ExbD is an inner-membrane protein of the Ton system, which powers nutrient uptake across the outer membrane of Gram-negative bacteria. The target here was a stretch of ExbD from Gammaproteobacteria, and the binder was a 117-residue nanobody.

Target sequence: MTSSFVRESGVEVNRPTAAHAVSQKQAGIFVAITAANDIYIDKRQVDVERVQATLEHLLLDQPDASLVIQADEHAFNGTVVKVMDAAKGAGVKNIALAAEKP

Starting nanobody: QVQLVESGGGLVQAGDSLRLSCAASGRSLRFYDLGWFRQAPGKERERVASISAGSGSTDYADSVKGRFTISRDNAKRTLYLQMNTLKPEDTAVYYCAAEDLIGKLYWGQGTQVTVSS

A model of the two together, with the target as the first chain:
Amino acid sequence: MTSSFVRESGVEVNRPTAAHAVSQKQAGIFVAITAANDIYIDKRQVDVERVQATLEHLLLDQPDASLVIQADEHAFNGTVVKVMDAAKGAGVKNIALAAEKP
Amino acid sequence: QVQLVESGGGLVQAGDSLRLSCAASGRSLRFYDLGWFRQAPGKERERVASISAGSGSTDYADSVKGRFTISRDNAKRTLYLQMNTLKPEDTAVYYCAAEDLIGKLYWGQGTQVTVSS
Repeated sequence: MTSSFVRESGVEVNRPTAAHAVSQKQAGIFVAITAANDIYIDKRQVDVERVQATLEHLLLDQPDASLVIQADEHAFNGTVVKVMDAAKGAGVKNIALAAEKP
Repeated sequence: QVQLVESGGGLVQAGDSLRLSCAASGRSLRFYDLGWFRQAPGKERERVASISAGSGSTDYADSVKGRFTISRDNAKRTLYLQMNTLKPEDTAVYYCAAEDLIGKLYWGQGTQVTVSS
């Protein structure tokens, strides 16, 4: 949840002024897979071997988060499958592949 | 490569409202964090407002909270900034910005907003 537009300094940004009755679900976690088969989570490149652990960490704060994978059309299917497998291993319950073309 | 074009700037009186638009071409805005920035003469560019790709969570600079509203329409590929109760200190060139999922930034060319007293 890091953006160049906003330097996140703490988790209280997600705490609404209304009581905790407002859903604490976050929007989905986005994973990007580039044409070079690099994997990005939260704007940072992540080695494929660390994807599961990275997602496990994010799920601690957002246990019901869905995952959306945006893969370049030239990314290898094998890389996409590895990311999906890592997400399942991390406990992500809903995984979607976005087929948005340039 | 998303291309961004701002519009809606102009000369207005203090207290007026103005709505800026940022049209995106070539790509859907769904996967972009979006923001408005401004730069007054002799000052550094500053963030005015942002809206996240995932949650749609918004954030505002303290100087504009309660007066400005950022919104996005992914179907129209457009980002908006509604500016109410404008003040002379809001005078600046306003820029639309987009950040993709790998952190690459795209900028528009800017639109001038001038608020006279």

The site combined a patch of the target's strands, including F30, A32, Y40 and Q70, with loops around F5, K43 and E100. Residues are numbered sequentially along each chain, not by an antibody scheme. Nothing was measured in a lab, so every structure and outcome here is a computed prediction.

At the start, the binder's F31 and L101 lay on the strands, I102 rested on target Y40, and D33 and E99 formed salt bridges with target K43. Several binder side chains surrounded target F5. Each candidate was made from, and compared with, the best design so far, called the template.

When R30Y/S57P/L105Q was modeled, the complex was stabilized. In CDR1, the arginine had only grazed target V68, whereas Y30 packed on target F30, plausibly a better match of ring against ring. In CDR2, P57 gained contact with target S23, while CDR3's Q105 gave up the leucine's packing on target F5. The binder also shifted, losing E99's hydrogen bonds to target S4. No one substitution could be credited, and all three entered the template.

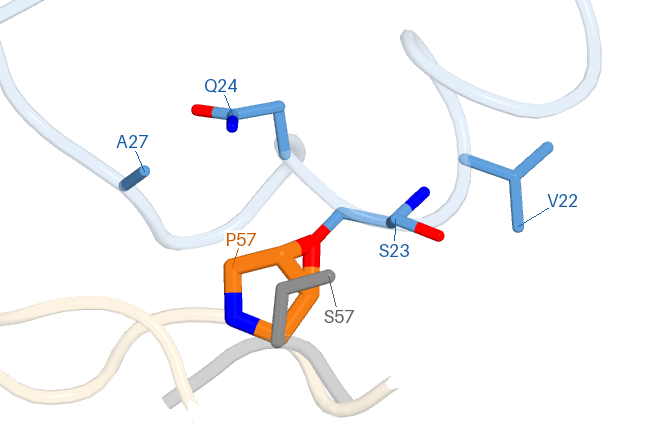
S57P near target V22, S23, Q24 and A27, with the old binder laid onto the new pose, the old side chain gray, the new one orange and target residues blue. The close-ups each come from a single predicted structure, whose polar contacts are dashed; the discussion ignores those that don't recur across predictions.

The R27M/S50R/G56V variant was predicted to associate less readily than the template. CDR1's R27 had hydrogen-bonded to the backbone of target K101 and P102, which a methionine side chain cannot do, and M27 made no lasting contact. The new CDR2 residues offered little in exchange: R50 found no partner and V56 only brushed target K25.

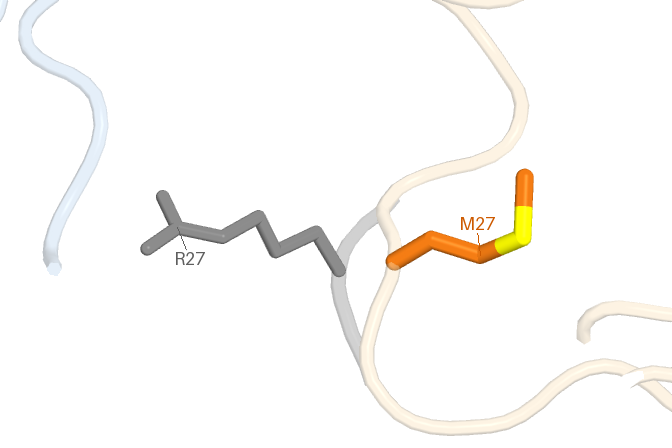
R27M, with the old binder laid onto the new pose and no target residue close enough to draw.

For F31Y/D59H/L101Q, the computed verdict was weaker binding. Y31 kept the phenylalanine's contacts with target F30, Q70 and A98, and H59 gained a hydrogen bond to target E8. Q101, however, held only target F30, letting go of A32 and Q70, and binder D100 lost its backbone hydrogen bond to target K43. Those losses may have outweighed the gains.

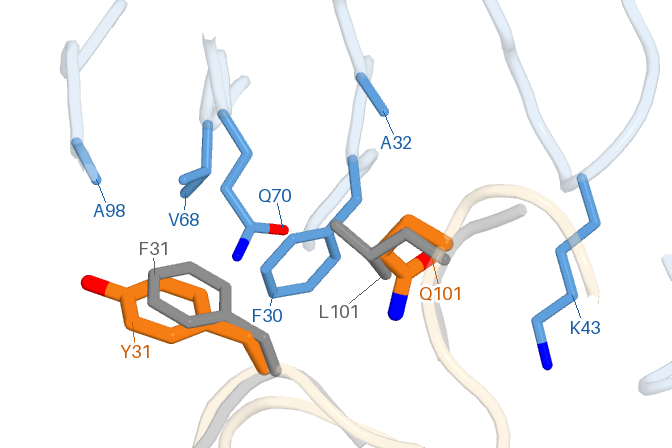
F31Y and L101Q among target F30, A32, K43, V68, Q70 and A98.

With Y30F/D33I/G56Y, the binder was expected to bind far less strongly. Isoleucine removed D33's salt bridge to target K43 and its packing on F5. The interface rearranged as well: the ring at binder position 30 moved toward target Q70 and E100, binder F31 left target F30, and the new Y56 settled there instead. The fresh contacts apparently could not replace the ion pair and the earlier ring arrangement.

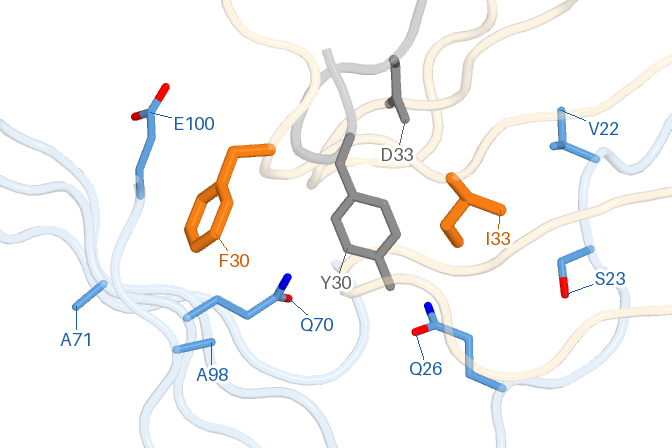
Y30F and D33I with target residues including Q26, Q70, A98 and E100.

The modeled complex suggested that Y30L/S55I loosened binding greatly. Leucine only skimmed target F30, where the tyrosine had packed, and I55 in CDR2 lost the serine's faint contact with target Q26. Both substitutions added hydrophobic character, but neither added packing.

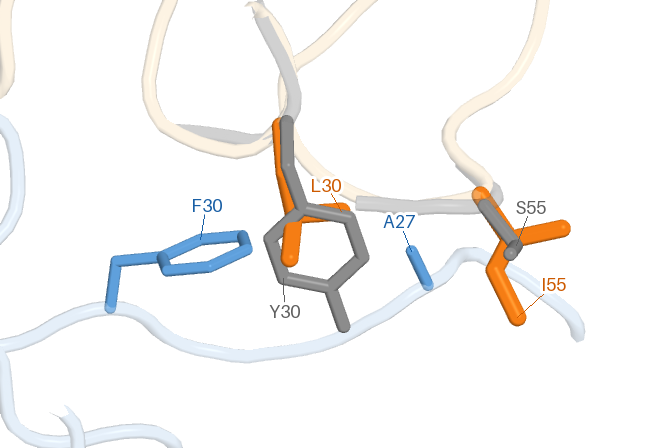
S55I and Y30L beside target A27 and F30.

Modeling G54T/L101R gave a more stable complex. Glycine had hardly reached target F30, while T54 packed on both G28 and F30, so a small side chain seemed to fill unused space. R101 was harder to explain: it kept target F30, lost A32 and Q70, and put a positive charge near target K43. In the adjusted pose, binder F31 reached target E100 and S55 reached Q26. Both substitutions were carried forward.

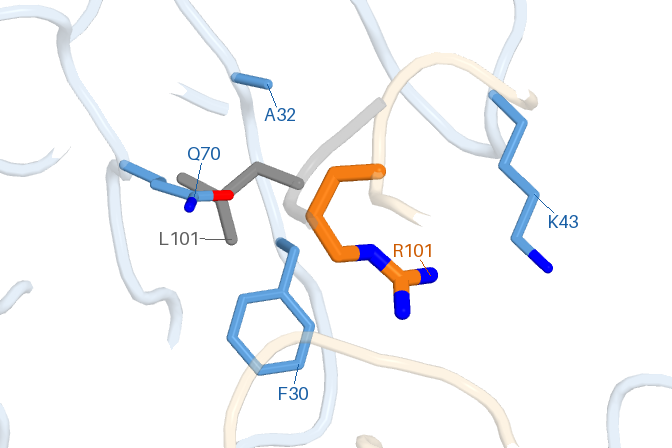
L101R beside target F30, A32, K43 and Q70.

The variant with two reversions, P57S/R101L, was predicted to bind less readily. Leucine recovered target A32 and Q70, and backbone hydrogen bonds formed to K43, but in CDR2 the binder's A53 came off target F30 and S55 off Q26. P57 had by then had no steady contact, so any benefit from it may have come from stiffening the loop. The contacts did not reveal which reversion mattered.

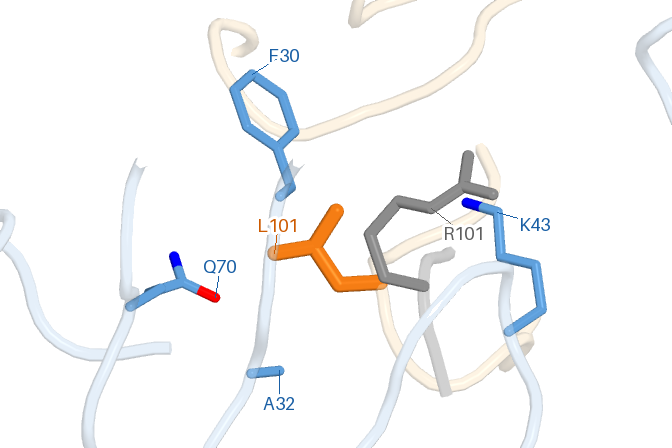
R101L beside target F30, A32, K43 and Q70.

Predicted binding for D100T/I102V was about unchanged. Like the aspartate, T100 sat at the fringe of target K43 and P102. V102 preserved the packing on target Y40 and added P102, suggesting that either branched hydrophobic residue could serve at this CDR3 position. The template stayed as it was.

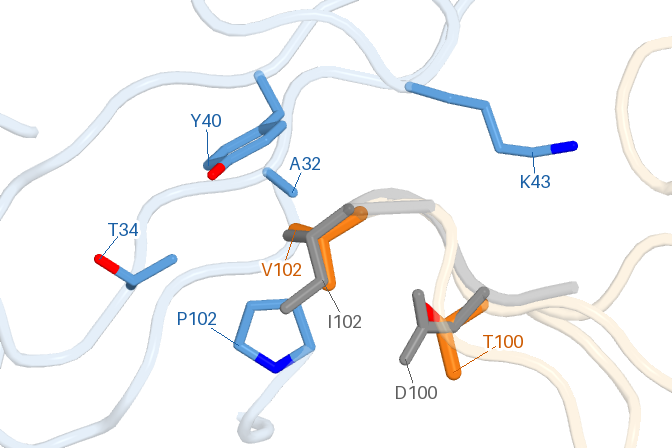
I102V and D100T near target A32, T34, Y40, K43 and P102.

Given R27E/G56E, the binder was expected to hold the target much less strongly. In this template, R27 formed a salt bridge with target E100 and a hydrogen bond to the K101 backbone. Glutamate reversed the charge and lost both, probably disfavored by the acidic partner. E56 packed on target K25, evidently too little to compensate.

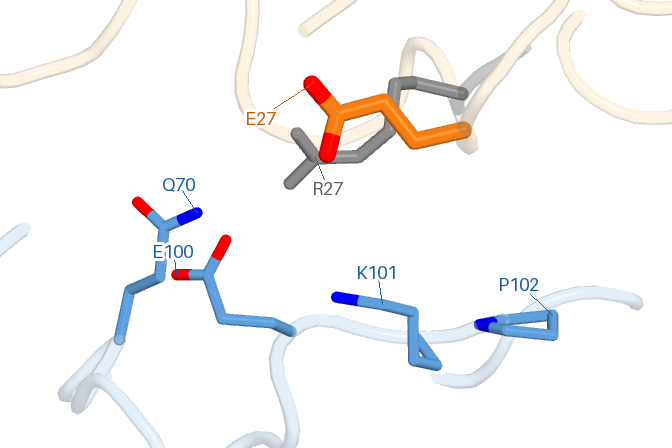
R27E near target Q70, E100, K101 and P102.

The model suggested that Y30F/R101L loosened binding sharply. Leucine again regained target A32 and Q70, but the phenylalanine made no stable contact where Y30 had packed on target V22 and F30. The drop was larger than when R101L accompanied P57S, hinting that the tyrosine's hydroxyl mattered, although no hydrogen bond was seen that would explain it.

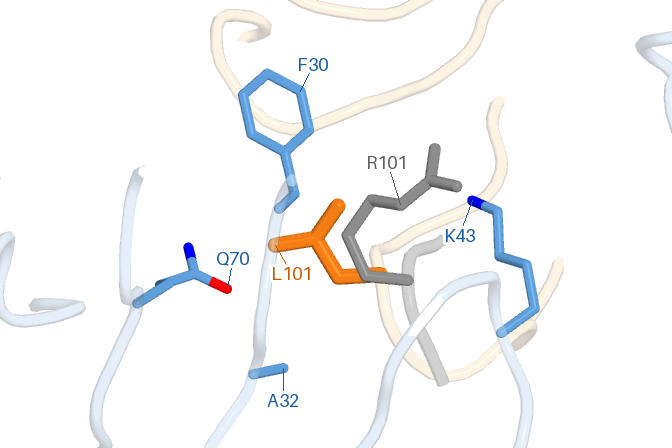
R101L with target F30, A32, K43 and Q70.

When S28N/Y30W was modeled, the complex was strongly destabilized. The bulkier tryptophan lay on target V68 instead of V22 and F30. N28 picked up target E100, but binder R27 lost its salt bridge to that residue and T54 left target G28. A larger ring may have pushed CDR1 out of its favored position.

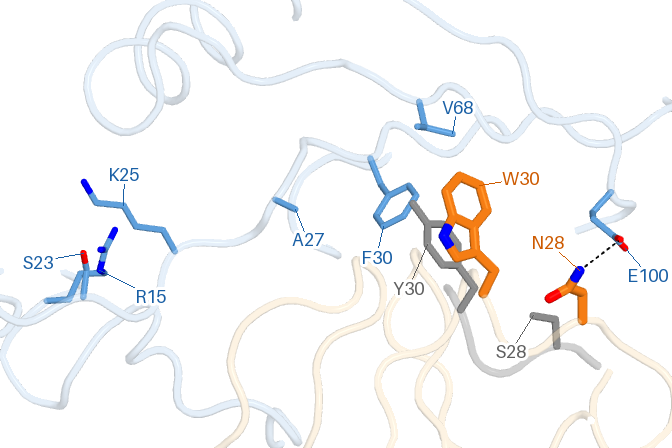
Y30W and S28N with target residues including F30, V68 and E100.

The R27H/L34F/G35D variant was predicted to associate far less readily. Histidine, shorter than arginine and mostly uncharged, kept only a glancing contact with target E100. The other two CDR1 positions lost their marginal contact with target F5. They usually lie within or beside a nanobody's core, so extra bulk and charge there could also have strained the fold.

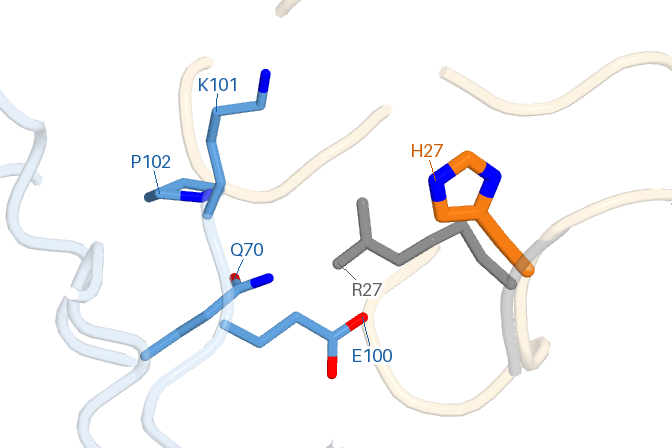
R27H near target Q70, E100, K101 and P102.

For Y30T/R101Y/G103H, computed binding fell steeply. The substitutions removed the ring that packed on target V22 and F30, replaced the flexible arginine with a rigid aromatic, and added bulk at a CDR3 glycine near target K43. The model could not place this binder reliably, so there were no new contacts to interpret.

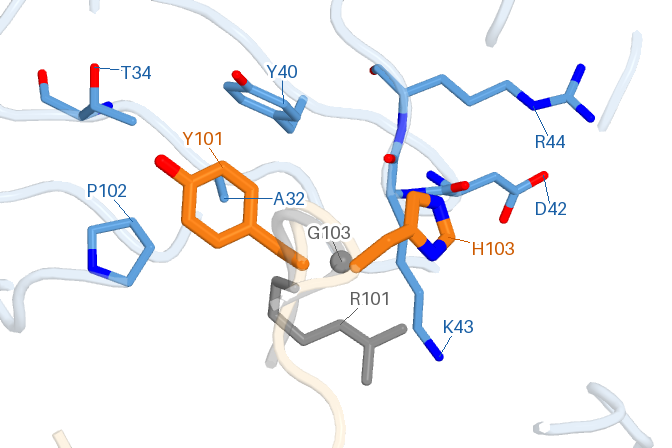
R101Y and G103H laid onto the earlier design's pose, near target residues including Y40, D42, K43 and R44.

Carrying R27L/Y30K, the binder was expected to bind much more weakly. Leucine could supply neither the salt bridge to target E100 nor the hydrogen bond to the K101 backbone, and lysine scarcely met target F30. Binder D33 regained target F5, a small return for losing what appeared to be CDR1's anchors.

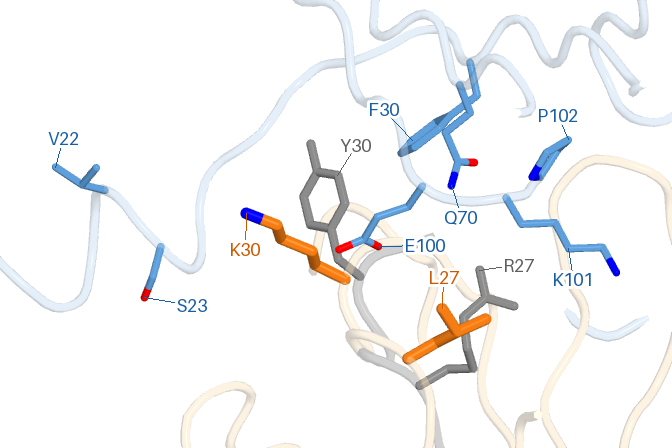
Y30K and R27L with target residues including V22, F30, E100 and K101.

The modeled complex suggested that S52F/S55G tightened binding. S52 had made no steady contact, but F52 packed along target F5, V6 and R7, giving CDR2 a hold on the N-terminal segment. G55 surrendered the serine's packing on target Q26 and its hydrogen bonds to the A27 backbone. The new ring was the likelier source of the gain, though it was never tried alone. Both substitutions joined the template.

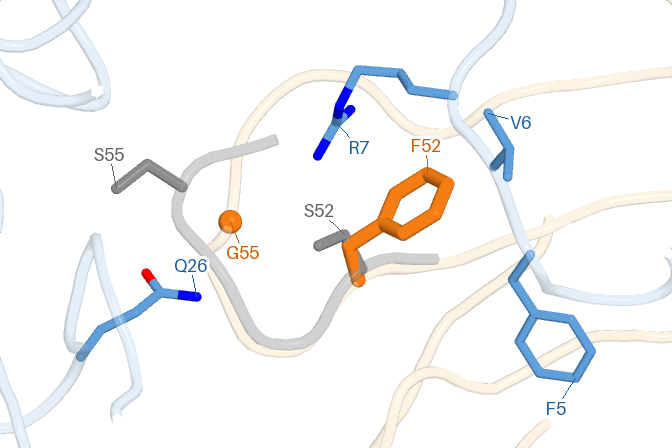
S55G and S52F near target F5, V6, R7 and Q26, with the old binder laid onto the new pose.

Modeling L34K/D100M left the complex greatly destabilized. Both original residues had been peripheral, L34 at target F5 and D100 at K43 and P102, and no trustworthy pose emerged to explain the result. Since position 100 had tolerated threonine, a lysine at the normally buried position 34 was a reasonable suspect.

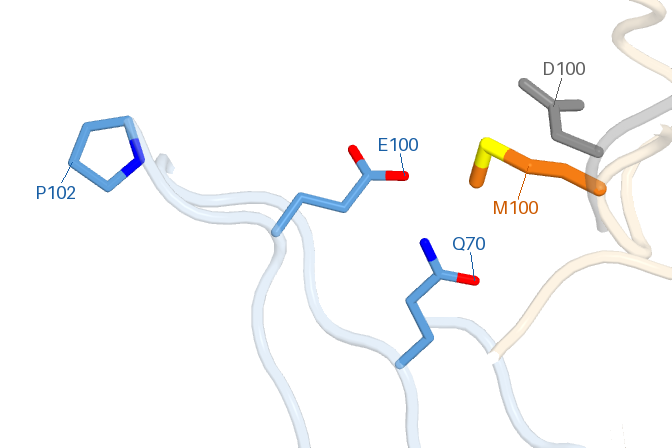
D100M near target Q70, E100 and P102.

The R101F/Q105D variant was predicted to associate far less readily. It replaced the arginine lying on target F30 and the glutamine that by then hydrogen-bonded to the backbone of target S3. The binder's placement was too uncertain to read contacts from. As with tyrosine earlier, a ring at position 101 may have fitted poorly, though neither was tested alone.

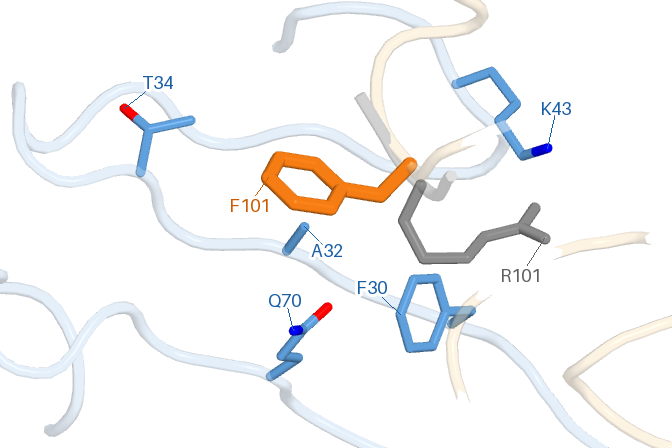
R101F beside target F30, A32, T34, K43 and Q70.

The best design overall carried R30Y/S52F/G54T/S55G/S57P/L101R/L105Q. It was predicted to bind far better than the starting nanobody, with a confidently modeled interface.

Final nanobody: QVQLVESGGGLVQAGDSLRLSCAASGRSLYFYDLGWFRQAPGKERERVASIFATGGPTDYADSVKGRFTISRDNAKRTLYLQMNTLKPEDTAVYYCAAEDRIGKQYWGQGTQVTVSS

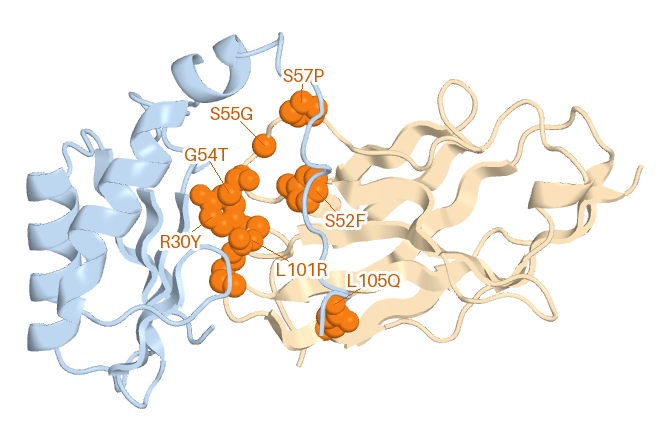
The whole final complex, with the target pale blue, the binder pale orange and side chains that differ from the start as orange spheres.

For this target, the predictions favored covering two exposed phenylalanines. Target F30 was surrounded by the binder's Y30, F31, A53, T54 and R101, and target F5 by D33, F37, F52, A97 and E99. That meant tyrosine specifically at position 30, a small side chain at 54 and an aromatic at 52. Around these patches, the favored designs paired charges, with binder R27 against target E100 and binder D33 and E99 against target K43. Isoleucine or valine at 102 covered target Y40, and Q105 reached the S3 backbone. Arginine at 101 was retained despite the nearby positive charge, for reasons the contacts left unclear.

The predictions argued against replacing R27 or Y30, removing the acid at 33, putting a ring at 101, or adding bulk or charge at 34 and 35. Because substitutions always came in groups, the firmest warnings were those for positions 27 and 30, where every candidate that replaced the arginine or the tyrosine was predicted to bind more weakly.